Interviewer: The target is a DinB-like domain-containing protein: MLKNDSVAIIEQYKRNLAGYTIDQLRYKFQEDVWSIGQMYIHVIDVAEEYIDHIQTCTMETQEKHGGKTEVGTKVFIEKVWPDVRVKLEEPVNRTRNPNSKEEIIAGLEQVLKKMRYWEEQVRVTNQACKVRHGWFGWLNARDWFEMIGMHSRHHLRQKARLDEKLVEAGLCNNSLN

The starting design is a 74-residue minibinder: GKTVAEVLKELGAVTEATQEKLNKTTDPKIRNDIIGDFAEIAEIKMAEMKEAGMDPKDAMKVRYKIMEYLSSRL

Here is the predicted structure of the unmutated complex.
């Protein structure tokens, strides 16, 4: 069994969500910087994409002989997403700023439901059935499930920086300032 | 052998061609194939730049830009 690290990280995002108002979630420090809400939508969208790849791995009968790239091998050994900043020139055009906290809650709940369905099944899928990741190479269902956690964990640093921007703007939950 | 400048020009052309293909699709599987092909070529170009004598500090900057490009589209 994977340790449920992927499920635990998404559950953490859901717990952390309780501490935000919609105004905090929608706050944009600069036009080319995501709001916390946009970050949540991105995490949800990526998780859904990876789950679709898991499903593809289980439905695919054609085995792939290719494996992970050098970068992919390193990522899966170290369990750490590459340390690179997302170039923000385009995020505003590709990730919507949500209009309600409820849509984020619903997205996280749907992701969690699908992840709980898949977490045991990925253990028994044919490991030679793979879907290509453009950077990390050919990944099987176990890999794609684990990657939900690694990608989501990677964004916790971004969340921390955005929380700092809320404090700087006087929008934090703890308003003793 | 190729010069650093020639390899950088080739990498730029490959990047531009890759972006044109990505602009024509929203299918994640097709996008991952396009990006995967680019990533393979980019590694070859990094090796060619190293062999052409590129300053290691400049090579790190190019590698970071490649990583940034990949991360922003995956």
């Amino acid at each position: 069994m994977l340790k449920n690290d992927s499920v635990a990280i998404i559950e953490q995002y859901k717990r952390n969500l309780a501490g935000y108002t919609i105004d905090q979630l929608r706050y944009k420090f600069q036009e080319d910087v995501w709001s916390i809400g946009q970050m949540y939508i991105h995490v949800i969208d990526v998780a859904e994409e990876y789950i679709d790849h898991i499903q593809t791995c289980t439905m695919e009968t054609q085995e792939k002989h290719g494996g992970k790239t050098e970068v992919g091998t390193k990522v899966f050994i170290e369990k750490v997403w590459p340390d690179v900043r997302v170039k923000l020139e385009e995020p505003v055009n590709r990730t919507r700023n949500p209009n309600s906290k409820e849509e984020i809650i619903a997205g996280l709940e749907q992701v969690l439901k699908k992840m709980r369905y898949w977490e045991e099944q990925v253990r028994v899928t044919n490991q030679a059935c793979k879907v290509r990741h453009g950077w990390f190479g050919w990944l099987n269902a176990r890999d794609w499930f684990e990657m939900i956690g690694m990608h989501s964990r990677h964004h916790l640093r971004q969340k921390a920086r955005l929380d700092e921007k809320l404090v700087e703007a006087g929008l934090c939950n703890n308003s003793l300032n | 052998g190729k010069t650093v400048a020639e390899v950088l020009k080739e990498l730029g052309a490959v990047t531009e061609a890759t972006q044109e293909k990505l602009n024509k699709t929203t299918d994640p599987k097709i996008r991952n194939d396009i990006i995967g092909d680019f990533a393979e070529i980019a590694e070859i170009k990094m090796a060619e730049m190293k062999e052409a004598g590129m300053d290691p500090k400049d090579a790190m900057k190019v590698r970071y830009k490649i990583m940034e490009y990949l991360s922003s589209r995956l």

How does it sit?

Designer: Its second helix lies against target residues 132 to 134, with binder Asp33, Asp37 and Glu40 forming salt bridges to target Arg132. Its third helix and tail cover target Val84 and Trp135. All structures and effects here are predicted, and none rests on measurement.

Interviewer: Round one is R63L, in the binder's third helix, where Arg63 has no stable target contact. Does it weaken or strengthen binding?

Designer: It strengthens predicted binding greatly and becomes the current lead. Leu63 rests against target Val71, and the binder shifts, bringing its Ile35 and Phe38 onto target Trp135. Leucine probably suits this nonpolar patch better than a charged side chain.

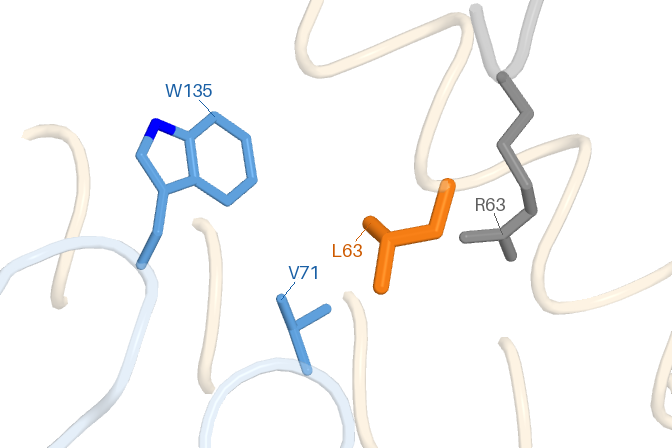
R63L beside target Val71 and Trp135, with the old side chain gray, the new one orange and target residues blue. Here and below, any dashes link polar atoms that lie close in one sampled model; some don't hold up in repeat predictions, and the text doesn't count them.

Interviewer: Binder Phe38 now meets target Trp135, while binder Glu68 touches target Val84 and hydrogen-bonds to target Arg85's backbone. Can I order F38I with E68D without losing binding?

Designer: No, predicted binding drops sharply. Ile38 only grazes the tryptophan, and Asp68 loses the hydrogen bond. Either could be responsible.

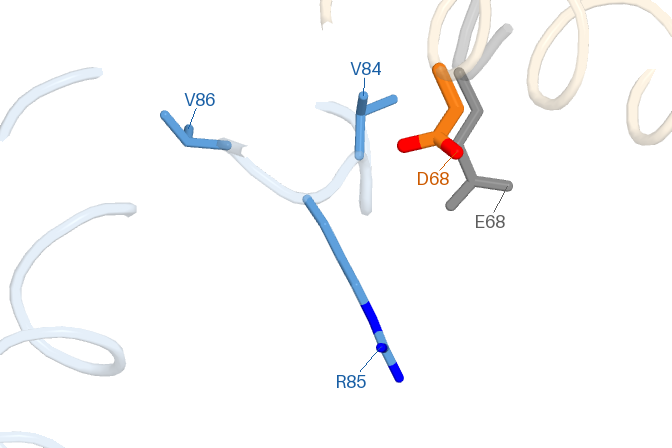
E68D with target Val84, Arg85 and Val86.

Interviewer: In the binder's second helix, Gly36 brushes target Arg132 and Gly134, and binder Asp37 pairs with that arginine. Describe the effect of G36Q with D37W.

Designer: Predicted affinity falls steeply, and no reliable pose emerges. Crowding and a lost salt bridge are both plausible causes.

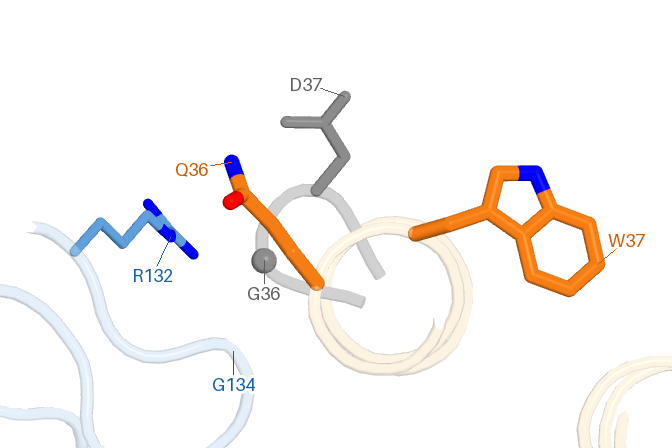
G36Q and D37W with target Arg132 and Gly134.

Interviewer: Is F38I alone, replacing the ring against target Trp135, likely to strengthen binding?

Designer: No, it is predicted to weaken it greatly, even without E68D. Ile38 hardly reaches the tryptophan, suggesting that a short, branched side chain cannot replace a broad aromatic surface.

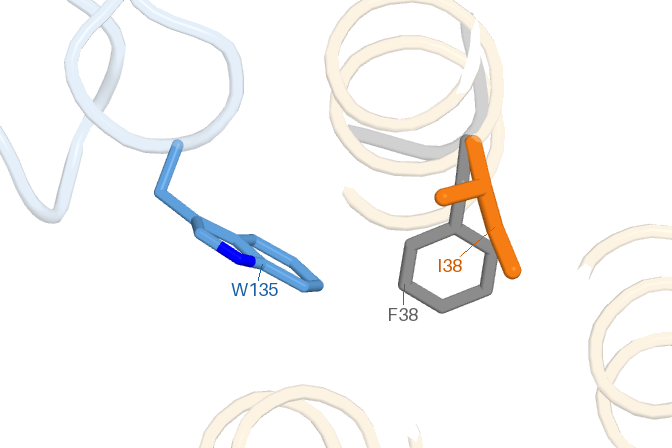
F38I with target Trp135.

Interviewer: F38M swaps the same ring for something flexible. Is that worth pursuing?

Designer: No, modelled binding is worse than the current lead's, though the loss is smaller than with isoleucine. Met38 also just skims target Trp135, again pointing to a need for the ring.

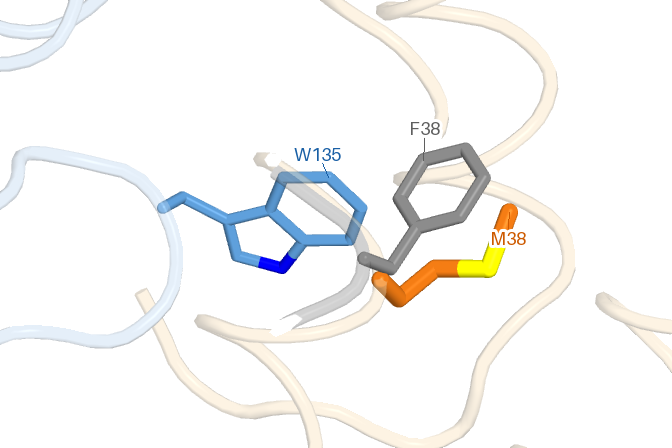
F38M with target Trp135.

Interviewer: Binder Leu70, in the third helix, also lies against target Trp135. Does L70Y weaken or strengthen binding?

Designer: It weakens predicted binding substantially. Tyr70 still meets the tryptophan, so the contacts leave this unexplained; perhaps the larger, more polar ring fits poorly.

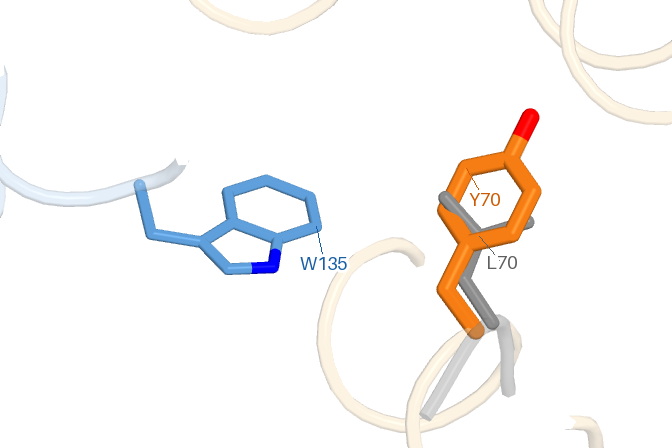
L70Y with target Trp135.

Interviewer: Can I safely order L70I, a milder mutation at that same contact?

Designer: No, binding is expected to drop. Ile70 also retains the contact with target Trp135, so leucine's particular shape may be what matters.

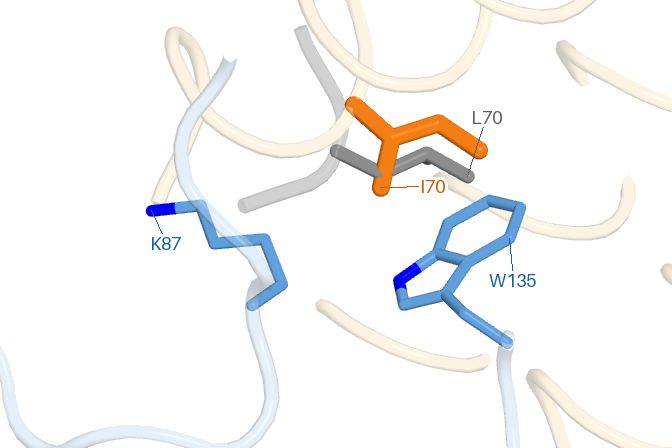
L70I with target Lys87 and Trp135.

Interviewer: Binder Thr26 sits in a loop with no lasting target contact. What happens when T26V joins F38R, which removes the ring beside target Trp135?

Designer: Predicted affinity falls a long way, with no dependable pose. Trading that ring for a charge is a plausible cause, but T26V cannot be cleared.

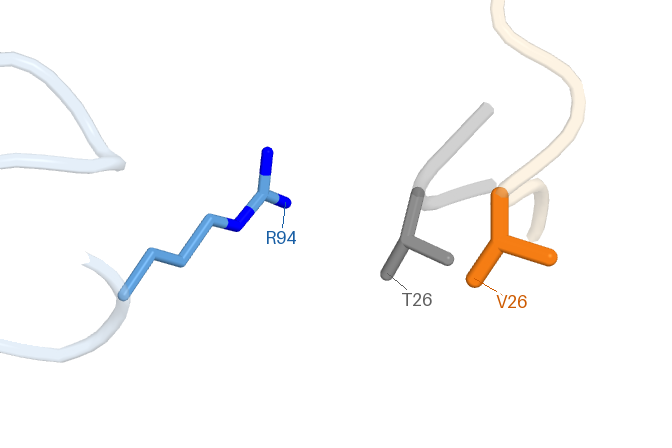
T26V with target Arg94, the variant overlaid on the earlier design's pose.

Interviewer: Binder Glu43 touches target Thr69 and Glu70, hydrogen-bonding to the latter's backbone despite their like charges. Binder Met67 contacts target Val71, Pro82 and Trp135. Is E43L with M67I likely to strengthen binding?

Designer: No, computed binding is much weaker. Leu43 loses the hydrogen bond and the threonine contact, while Ile67 exchanges target Pro82 for Val84. Either mutation could contribute.

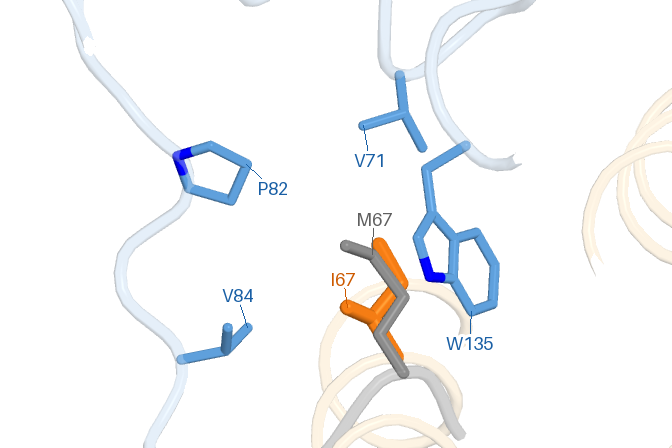
M67I with target Val71, Pro82, Val84 and Trp135.

Interviewer: D37Y with F38L alters the salt bridge to target Arg132 and the ring against target Trp135. Is this variant worth pursuing?

Designer: No, it is predicted to bind far worse, and its placement is uncertain. Disturbing two neighboring anchors probably costs too much, though their shares are unknown.

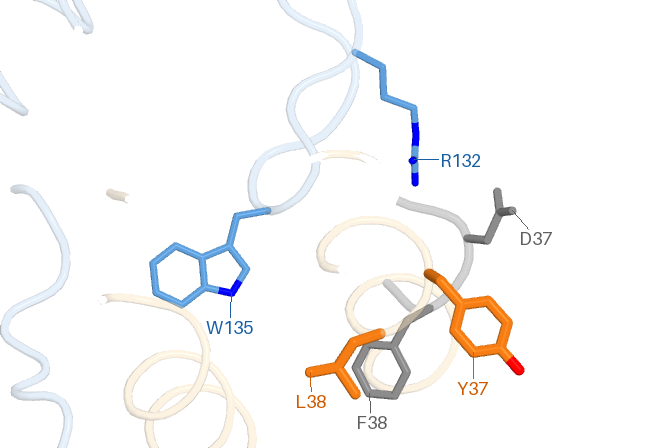
D37Y and F38L with target Arg132 and Trp135.

Interviewer: E43R reverses the charge of the binder glutamate beside target Thr69 and Glu70. Does that weaken or strengthen binding?

Designer: It weakens binding in the prediction. Arg43 makes only glancing contact with target Glu70, forms no salt bridge and loses the backbone hydrogen bond. That bond seems more useful here than an opposite charge.

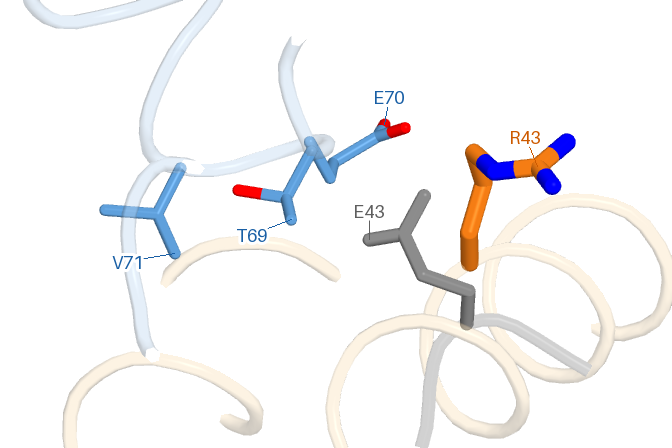
E43R with target Thr69, Glu70 and Val71.

Interviewer: Binder Asp37 pairs with target Arg132, and binder Met67 sits among target Val71, Pro82 and Trp135. Can I order D37Y with M67V without worry?

Designer: No, expected binding drops heavily, and no convincing pose is found. Tyrosine removes a charge and valine has less reach, so both may hurt.

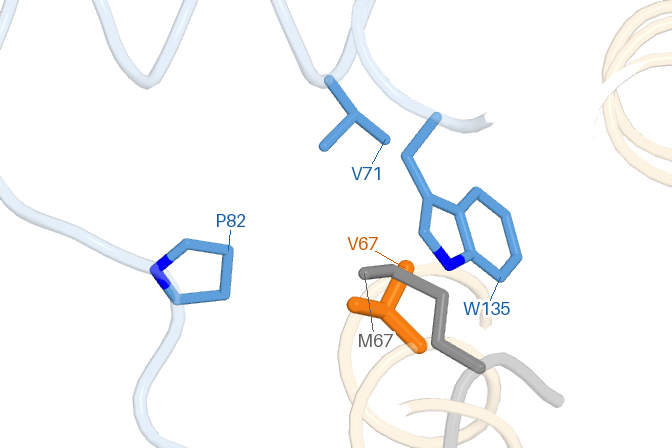
M67V with target Val71, Pro82 and Trp135.

Interviewer: E43D shortens the binder acid that bonds to target Glu70's backbone, and S72T changes a tail serine that grazes target Lys87. Describe their joint effect.

Designer: Predicted affinity rises, and both join R63L in the current lead. Asp43 keeps the packing and backbone bond without the close approach of like charges, while Thr72 hydrogen-bonds to target Trp135. This round alone cannot divide the credit.

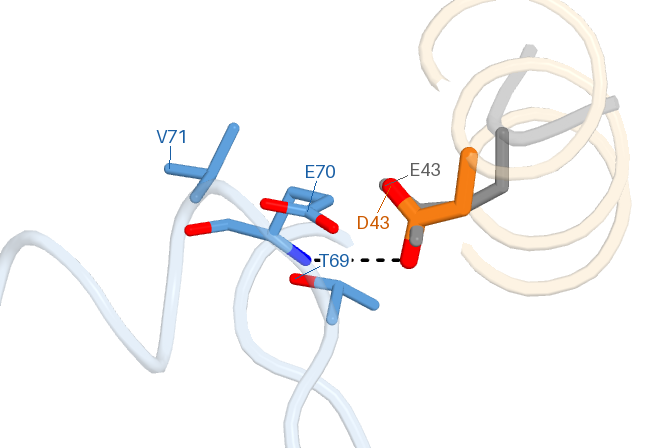
E43D with target Thr69, Glu70 and Val71.

Interviewer: Is T72I, removing the hydroxyl that bonds to target Trp135, likely to strengthen binding?

Designer: No, it is predicted to be neutral, so the current lead stays. Ile72 has no persistent target contact, suggesting that the hydrogen bond adds little.

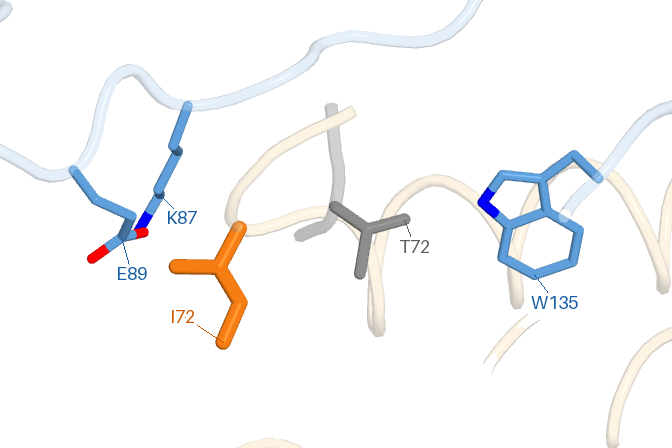
T72I with target Lys87, Glu89 and Trp135.

Interviewer: Is M67Q worth pursuing, at the binder methionine touching target Val71, Pro82 and Trp135?

Designer: No, modelled binding is worse. Gln67 touches target Val84 and Trp135 but loses the other two partners. A polar amide probably suits this greasy site less well than methionine.

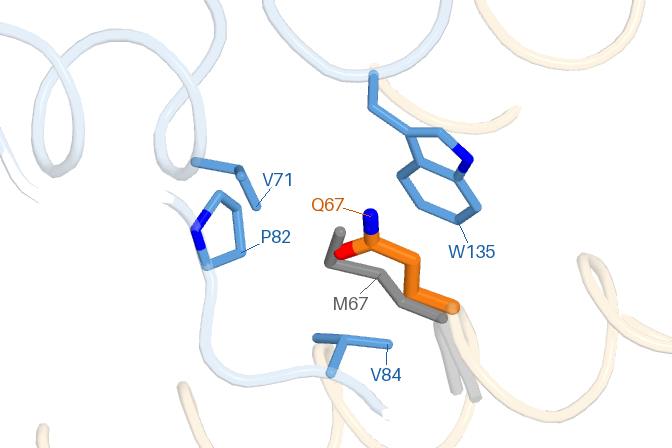
M67Q with target Val71, Pro82, Val84 and Trp135.

Interviewer: T72S restores serine where the binder's threonine bonds to target Trp135. Does binding weaken or strengthen?

Designer: Neither; predicted binding is steady, and threonine stays. Ser72 loses that bond and only brushes target Glu89 and Glu90, so E43D probably supplies the earlier gain. Binder Asp43 comes close to target Glu70's charge here, however, so reduced repulsion is a doubtful explanation for that gain.

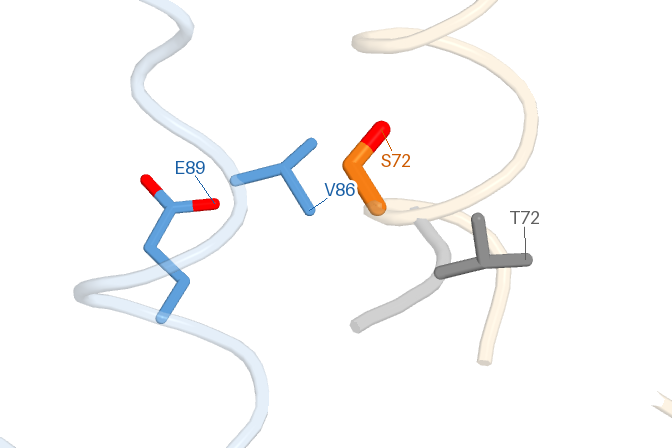
T72S with target Val86 and Glu89, the old binder overlaid on the new pose.

Interviewer: The binder's terminal Leu74 touches target Trp81, Pro82, Val86 and Trp135. Can I order L74P without losing binding?

Designer: Yes, predicted binding holds steady, though the current lead keeps leucine. Pro74 makes no lasting contact, while binder Glu68 gains a salt bridge to target Arg85 and binder Tyr64 reaches target Lys74. These may compensate, or the tail may simply matter little.

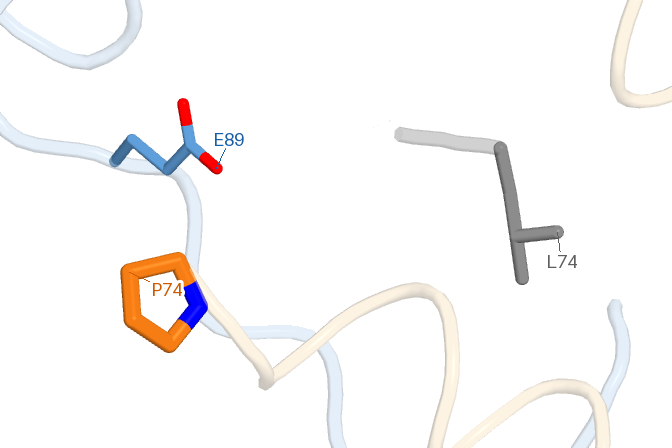
L74P with target Glu89, the old binder overlaid on the new pose.

Interviewer: Which design comes out best overall?

Designer: The one carrying R63L, E43D and S72T, which has a confidently modelled interface and is predicted to bind far better than the start: GKTVAEVLKELGAVTEATQEKLNKTTDPKIRNDIIGDFAEIADIKMAEMKEAGMDPKDAMKVLYKIMEYLSTRL

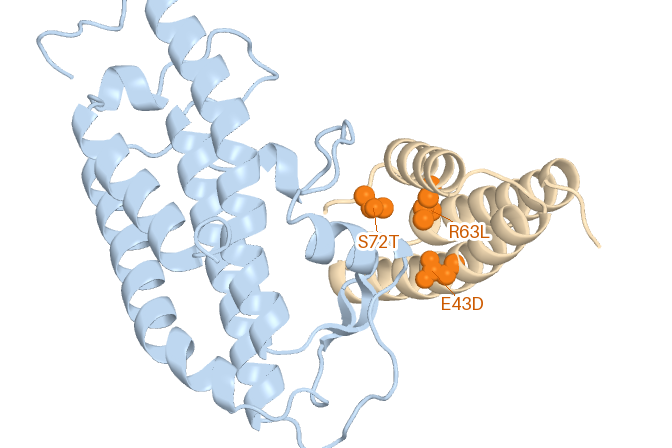
The final complex, with the target pale blue, the binder pale orange and side chains that differ from the start as orange spheres.

Interviewer: What does this target want from a binder?

Designer: The predictions favor closely fitted nonpolar side chains around target Trp135 and Val71. On the binder, that means phenylalanine at 38, leucine at 63 and 70, and methionine at 67. Being hydrophobic is not enough, since isoleucine fares worse at both 38 and 70.

Beside that patch, they favor aspartate at binder position 43, bonding to target Glu70's backbone. Binder acids at 33, 37 and 40 surround target Arg132, with binder Gly36 close by. The case for keeping these is less direct, because 36 and 37 change only in paired mutations, and 33 and 40 are untested.

They argue against arginine at binder positions 43 or 63, glutamine at 67, tyrosine at 70, losing the ring at 38, and adding bulk at 36 and 37 together. Tail positions 72 and 74 appear the most tolerant of change.